Changes to a minibinder against an Activator of Hsp90 ATPase homologue

The target is a bacterial Activator of Hsp90 ATPase homologue 1/2-like C-terminal domain-containing protein.

Target sequence: MSEVSDGNSTVSGLEILSTRTFDAPRERVFLAWTDPVHLARWWGPKGFRNTFQEFELRSGGAWRFVMHGPDGVDYRNHSVFLEITEPERIVFDHMSGPHFRVIATFDEAGATVGNTKLTYRMVFETAAACAQVKTFALKANEESFDRLAAELKQMAAG

Starting binder sequence: QSEEENERFRRTLDSSLAFLEAHGADPELIEYVKEVRENVPYISADDSSFILMALYIIKVIILESQ

Co-folded model of the target and the binder:
Amino acid sequence: MSEVSDGNSTVSGLEILSTRTFDAPRERVFLAWTDPVHLARWWGPKGFRNTFQEFELRSGGAWRFVMHGPDGVDYRNHSVFLEITEPERIVFDHMSGPHFRVIATFDEAGATVGNTKLTYRMVFETAAACAQVKTFALKANEESFDRLAAELKQMAAG
Amino acid sequence: QSEEENERFRRTLDSSLAFLEAHGADPELIEYVKEVRENVPYISADDSSFILMALYIIKVIILESQ
Repeated sequence: MSEVSDGNSTVSGLEILSTRTFDAPRERVFLAWTDPVHLARWWGPKGFRNTFQEFELRSGGAWRFVMHGPDGVDYRNHSVFLEITEPERIVFDHMSGPHFRVIATFDEAGATVGNTKLTYRMVFETAAACAQVKTFALKANEESFDRLAAELKQMAAG
Repeated sequence: QSEEENERFRRTLDSSLAFLEAHGADPELIEYVKEVRENVPYISADDSSFILMALYIIKVIILESQ
């Protein structure tokens, strides 16, 4: 509790933090993140489609995919998984520059319902890289989370 | 060809610059895109993909804000 409005900030500007609560138990949210069929349907901002070329869900495993934009352009992506701890956490490195680490954690939300709080952290090596990605990441993350919410509903209906 | 890919990238960056300037985007963003434009041969295919996706999303943000 030493966070007072003093000038001694420590790591602000190296991290983009996004949170969202989903009406689904952690096991379903984690499945939506770890089953490539589900993940490919919801990953990315509105209008993007995904084709996975590699999806090796283990420490050191490659995640290579193409995001097909609504603009008709294909965007190649490469990440490497670092940690998969079911149903609590997934960590991966985004390897296309700028490099950043994603830490996704899944916590039970509230005492009475099977809700999940996702905490999605993007951690950068430099403040400059963080500032550049921040210009679009808030919108992209919110749209991805909207799509995740929709996917979770579809999974419950089937 | 790599040079053909560089020319497509340049054309997309030029189009993006025109859009950003016409909509009064952040001067620091405009300057960044100009620097990318000047350094195209040194930017990998993976990095160019990320930059172009970022620019697409930024253009959508600008259009939705009007």

All structures and effects on binding here are computed, not measured, and reflect how a structure prediction model judges the interface.

The binder change I57V is predicted to bind worse than the starting design. I57, on helix 3, rests against target P45 and F136, whereas valine, a carbon shorter, reaches only F136. The position seems to need enough length to span the proline and the aromatic ring. The starting design remains the incumbent.

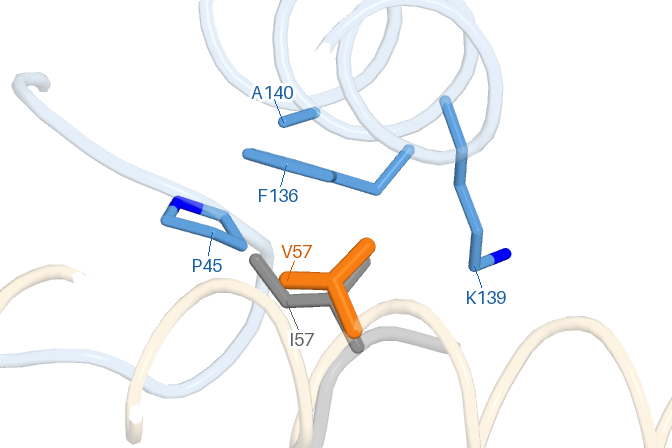
I57V beside target P45, F136, K139 and A140, with the old side chain gray, the new one orange and target residues blue. Throughout, dashed lines are the polar contacts of just the one model drawn; the text counts only contacts that most of the models share.

M53F comes out ahead in the prediction and becomes the incumbent. The methionine on helix 3 lies against target F48, M67 and Y75. Phenylalanine keeps F48 and Y75, gives up M67, and adds P45, F136 and A140, so a broad, flat ring probably fills this aromatic-rich site better. Binder I57 also picks up target K139, although binder Y32 draws away from target Q132, and binder I58 and I61 from target F136.

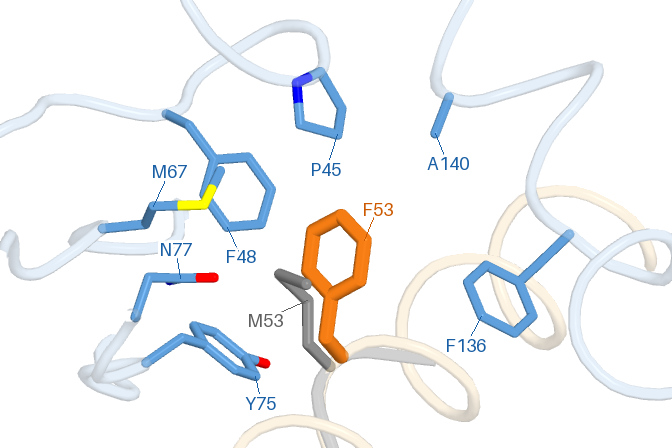
M53F among target P45, F48, M67, Y75, F136 and A140.

With S49A+L52R, predicted binding is weaker, and the pair is dropped. Both helix 3 positions still touch target Y75, but alanine loses the serine's contact with target R76, including a hydrogen bond to its backbone. The missing hydroxyl is a plausible cause, as is a charged arginine replacing leucine against the tyrosine ring.

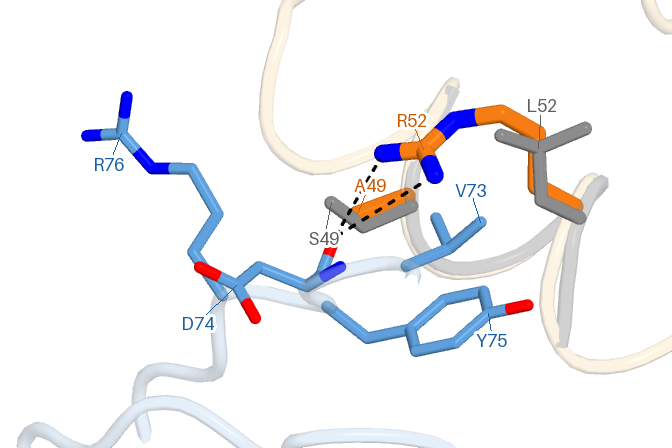
S49A+L52R beside target V73, D74, Y75 and R76.

I57M leaves predicted binding about the same, so I57 stays. Methionine meets target P45, F136, K139 and A140 just as isoleucine does, and binder I61 regains target F136. Either nonpolar side chain appears long enough for this surface.

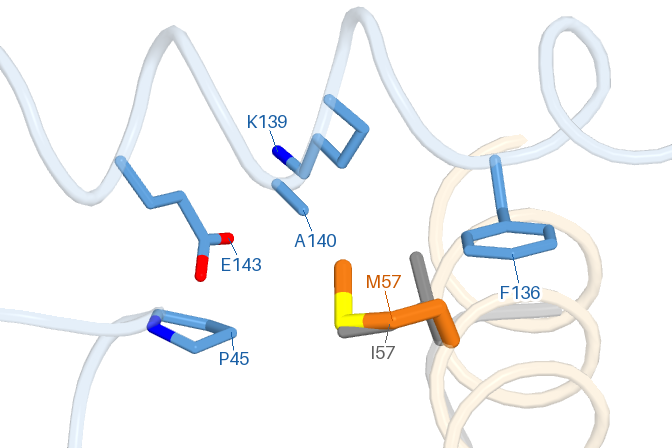
I57M with target P45, F136, K139 and A140.

Y32H+A54H+E64Y is predicted to bind far worse and is discarded. In the incumbent, Y32 on helix 2 grazes target Q132, while on helix 3 A54 sits against target F136 and E64 forms a salt bridge with target K139. The variant cannot be placed reliably on the target, so its contacts are unknown. A polar ring beside F136 and the removal of the acid could each contribute.

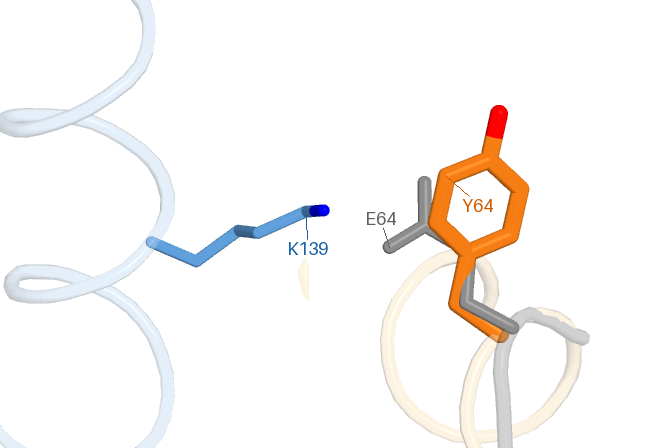
E64Y near target K139, with the variant laid onto the earlier design's pose.

F50D+A54L+V60L falls far behind in the prediction and is not kept. F50, on helix 3, nestles among target H94, G97, P98, V133 and F136. Aspartate trades that packing for hydrogen bonds to target H94 and S96, and binder F53 loses target F136. The leucines at 54 and 60 preserve contact with target F136 and K139, respectively. Placing a charge in a largely nonpolar pocket is the likeliest cost, though it is not tested alone.

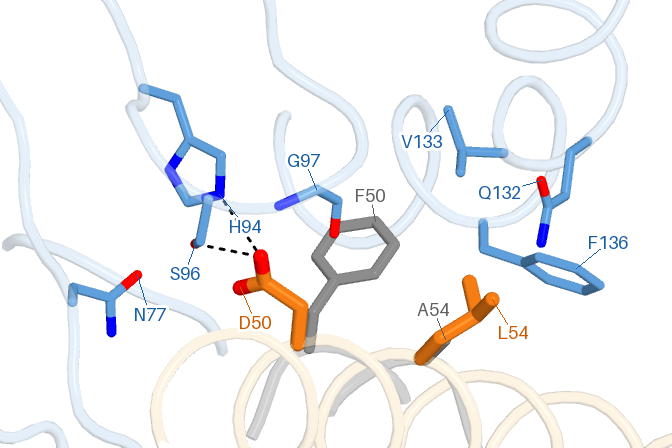
F50D and A54L with target H94, S96, G97, V133 and F136.

Predicted binding is much weaker for F50L+F53H+I57V, and the incumbent stands. The original residues cover a nonpolar stretch that includes target P98, F136, F48 and P45, and each replacement is smaller or more polar. No dependable bound arrangement emerges, so a weakened hydrophobic center is only an inference, consistent with the earlier result for I57V alone.

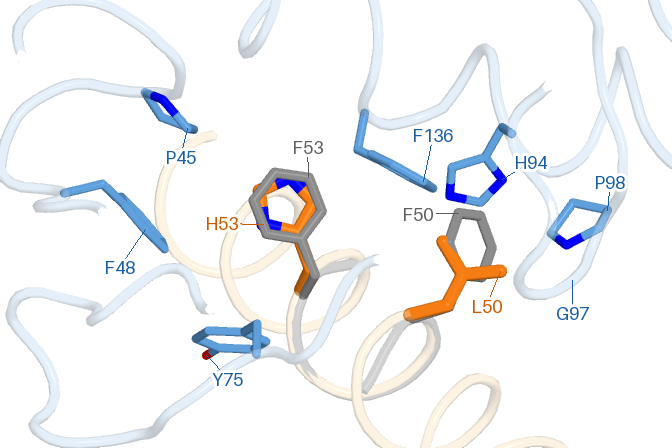
F53H and F50L laid onto the earlier design's pose, near target P45, F48, Y75, H94, P98 and F136.

S15K makes no appreciable difference in the prediction and is not adopted. Neither serine nor lysine at this helix 1 position keeps in contact with the target.

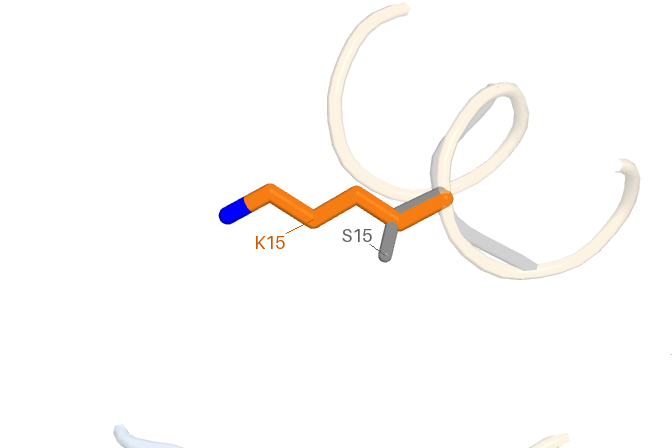
S15K, with no target residue close enough to be drawn.

D47A+L52F+A54T, all on helix 3, is computed to be strongly unfavorable and is set aside. D47 only brushes target G97, while A47 makes a backbone-to-backbone hydrogen bond with target S96. F52 largely loses the leucine's hold on target Y75, T54 stays against target F136, and binder I57 exchanges target K139 for F48. A poorly fitting ring at 52 or a polar, beta-branched residue in the helix may be responsible, but the contacts do not clearly explain so large a drop.

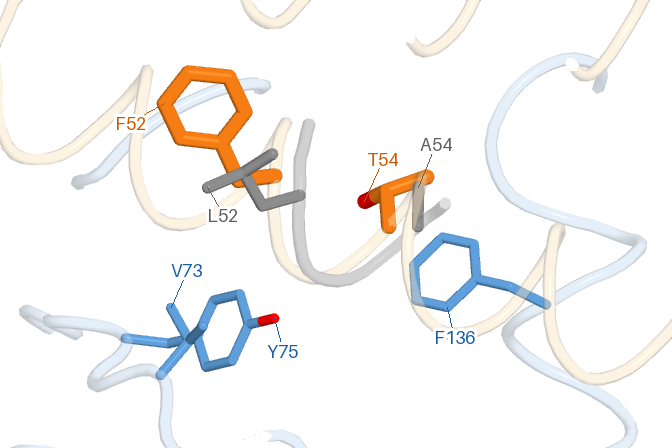
A54T and L52F beside target V73, Y75 and F136.

D46E+A54M is predicted to bind better, and both changes carry forward. Glutamate at 46, early in helix 3, touches target S96 as aspartate does. Methionine keeps the alanine's contact with target F136 and extends to Q132, which also gains a hydrogen bond with binder Y32. The flexible nonpolar chain may cover more surface without crowding, but the credit belongs to the pair.

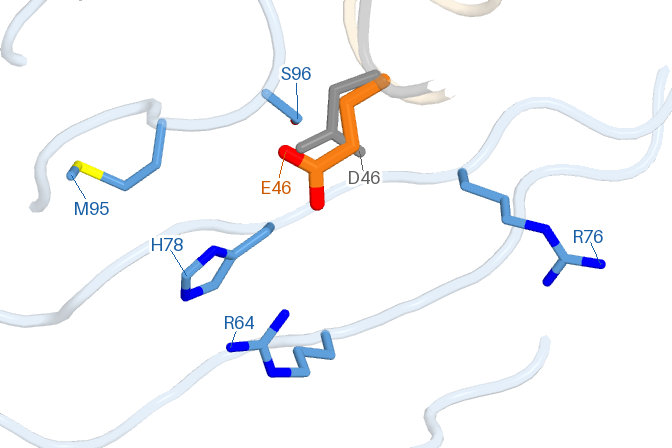
D46E near target R64, R76, H78, M95 and S96.

Predicted binding is stronger with E31R+I57M+V60K, which becomes the incumbent. V60 hardly reaches target K139, whereas K60 forms a salt bridge with target E143. M57 retains target P45, F136 and K139 and adds A140, and binder I61 gains target F136. Position 31, on helix 2, has no lasting target contact either way. Since I57M alone was neutral in an earlier incumbent, the new charge pair is the most plausible contributor, though it is not isolated.

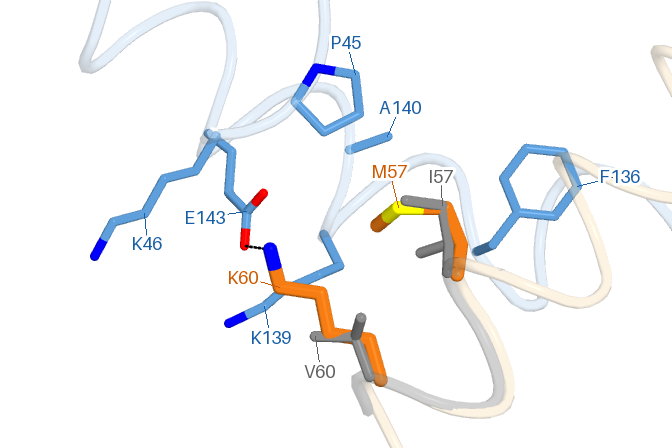
I57M and V60K with target P45, F136, K139, A140 and E143.

Y32F+V36S comes out level in the prediction and is not kept. On helix 2, phenylalanine settles against target Q132, which tyrosine only skims, and position 36 stays off the interface. The closer fit brings no evident benefit.

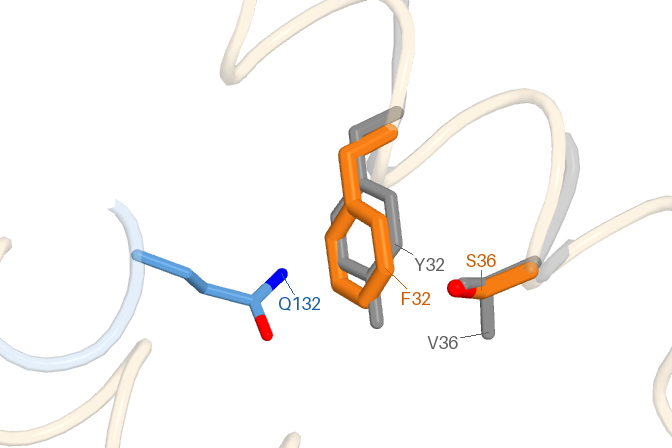
Y32F+V36S with target Q132.

R8K+H23N+Y32F is computed to be neutral, leaving the incumbent in place. Helix 1 positions 8 and 23 make no persistent target contact before or after, and F32 again leans on target Q132.

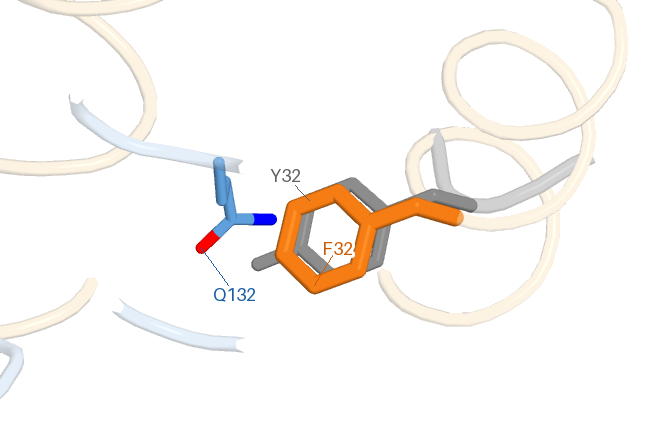
Y32F beside target Q132.

Y32F alone is predicted to bind about as well as the incumbent, so tyrosine stays. Here either ring only grazes target Q132, suggesting that the hydroxyl matters little at this edge of the interface.

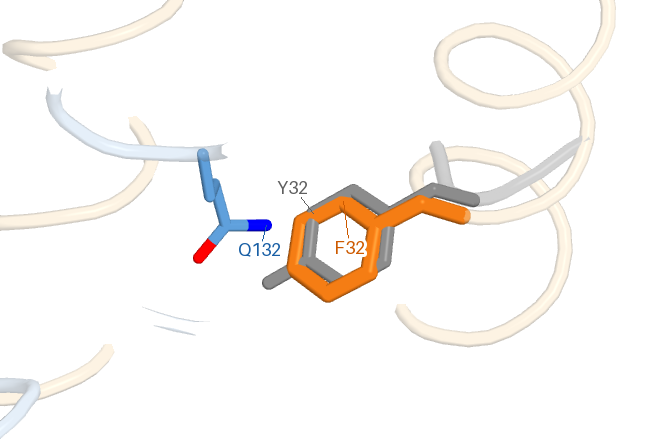
Y32F and target Q132.

E46R+K60S+E64D comes out behind in the prediction and is dropped. In the incumbent, E46 now forms a salt bridge with target R64. Arginine still touches target S96 but cannot pair with another positive charge. Serine at 60, short and neutral, gives up the bridge to target E143, while D64 keeps the one to target K139. Binder S49 also loses packing against target Y75 and R76. The broken charge pairs probably account for the result, in unknown shares.

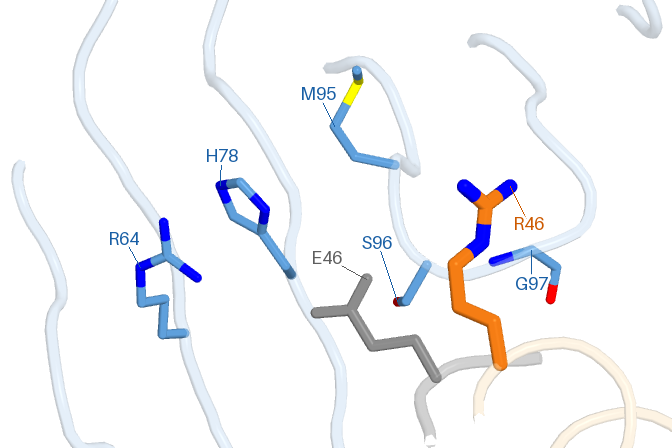
E46R near target R64, H78, M95, S96 and G97.

For T12A, predicted binding is essentially unchanged, and the incumbent stands. This helix 1 position does not engage the target with either side chain.

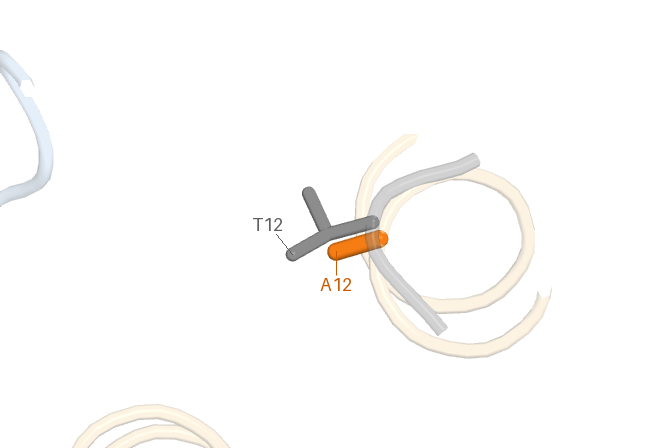
T12A, with no target residue near enough to show.

A45E+E46T+K60E is computed to be unfavorable and is not carried forward. On helix 3, E45 turns the alanine's faint contact with target R76 into a salt bridge. However, T46 loses the bridge to target R64, and E60 puts an acid where lysine paired with target E143. The new pairing apparently does not make up for those removed.

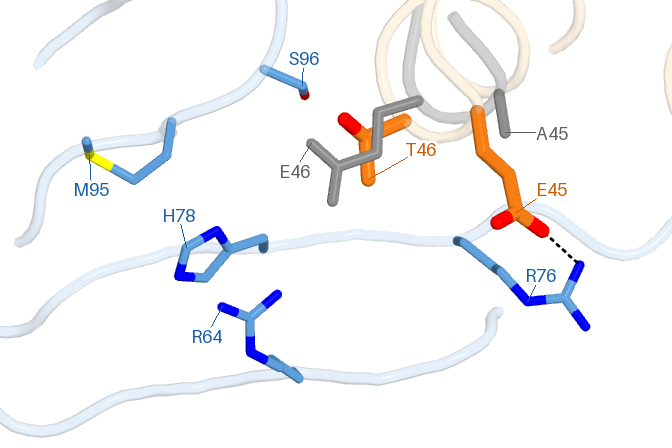
E46T and A45E with target R64, R76, H78 and S96.

L17I is neutral in the prediction, and leucine is retained. Neither isomer makes a stable target contact from this site on helix 1.

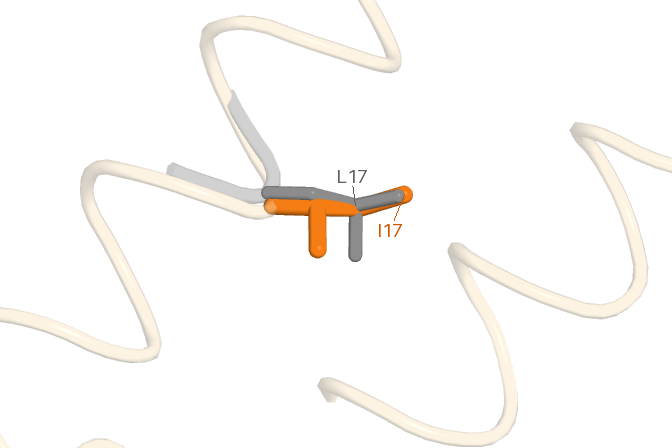
L17I, with no target residue within drawing range.

Q1E+M57V is predicted to bind worse and is discarded. At the binder's N terminus, E1 loses a marginal contact with target R76. V57 keeps target F136 and K139 but no longer reaches P45 or A140, and binder I61 slips off target F136. Gains elsewhere, including binder F50 against target H94 and F100, do not compensate. As with I57V, valine looks too short.

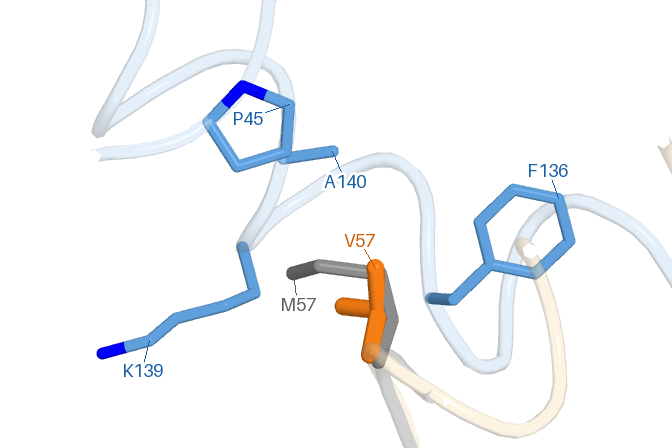
M57V beside target P45, F136, K139 and A140.

The best design carries E31R+D46E+M53F+A54M+I57M+V60K. It is predicted to bind far better than the starting design, and its interface is modelled with confidence.

Final binder sequence: QSEEENERFRRTLDSSLAFLEAHGADPELIRYVKEVRENVPYISAEDSSFILFMLYMIKKIILESQ

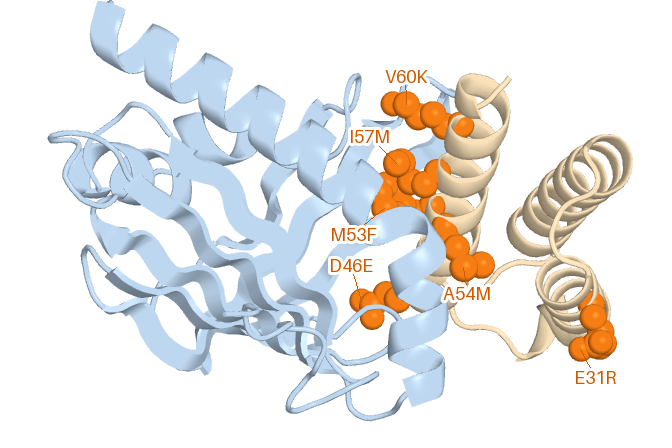
The whole final complex, with the target pale blue, the binder pale orange and side chains that differ from the start as orange spheres.

The predictions favor a binder whose helix 3 lays large nonpolar side chains around target F136. Phenylalanine at 53 has the clearest support, reaching target P45, F48, M67, Y75 and F136 in the final complex. Position 57 needs the reach of isoleucine or methionine. Evidence from combined changes also favors phenylalanine at 50, methionine at 54, leucine at 52 against target Y75, and serine at 49 bonding to the backbone of target R76. Binder Y56 and I61 add packing but are never varied.

Around this center, the predictions favor complementary charges: binder E46 facing target R64, binder K60 facing target E143, and possibly an acid at 64 facing target K139. They disfavor valine at 57 and combinations that break the charge pairs at 46 and 60 or put polar residues at 50, 53 or 54. The changes tried on helix 1, along with Y32F and V36S, offer no predicted gain.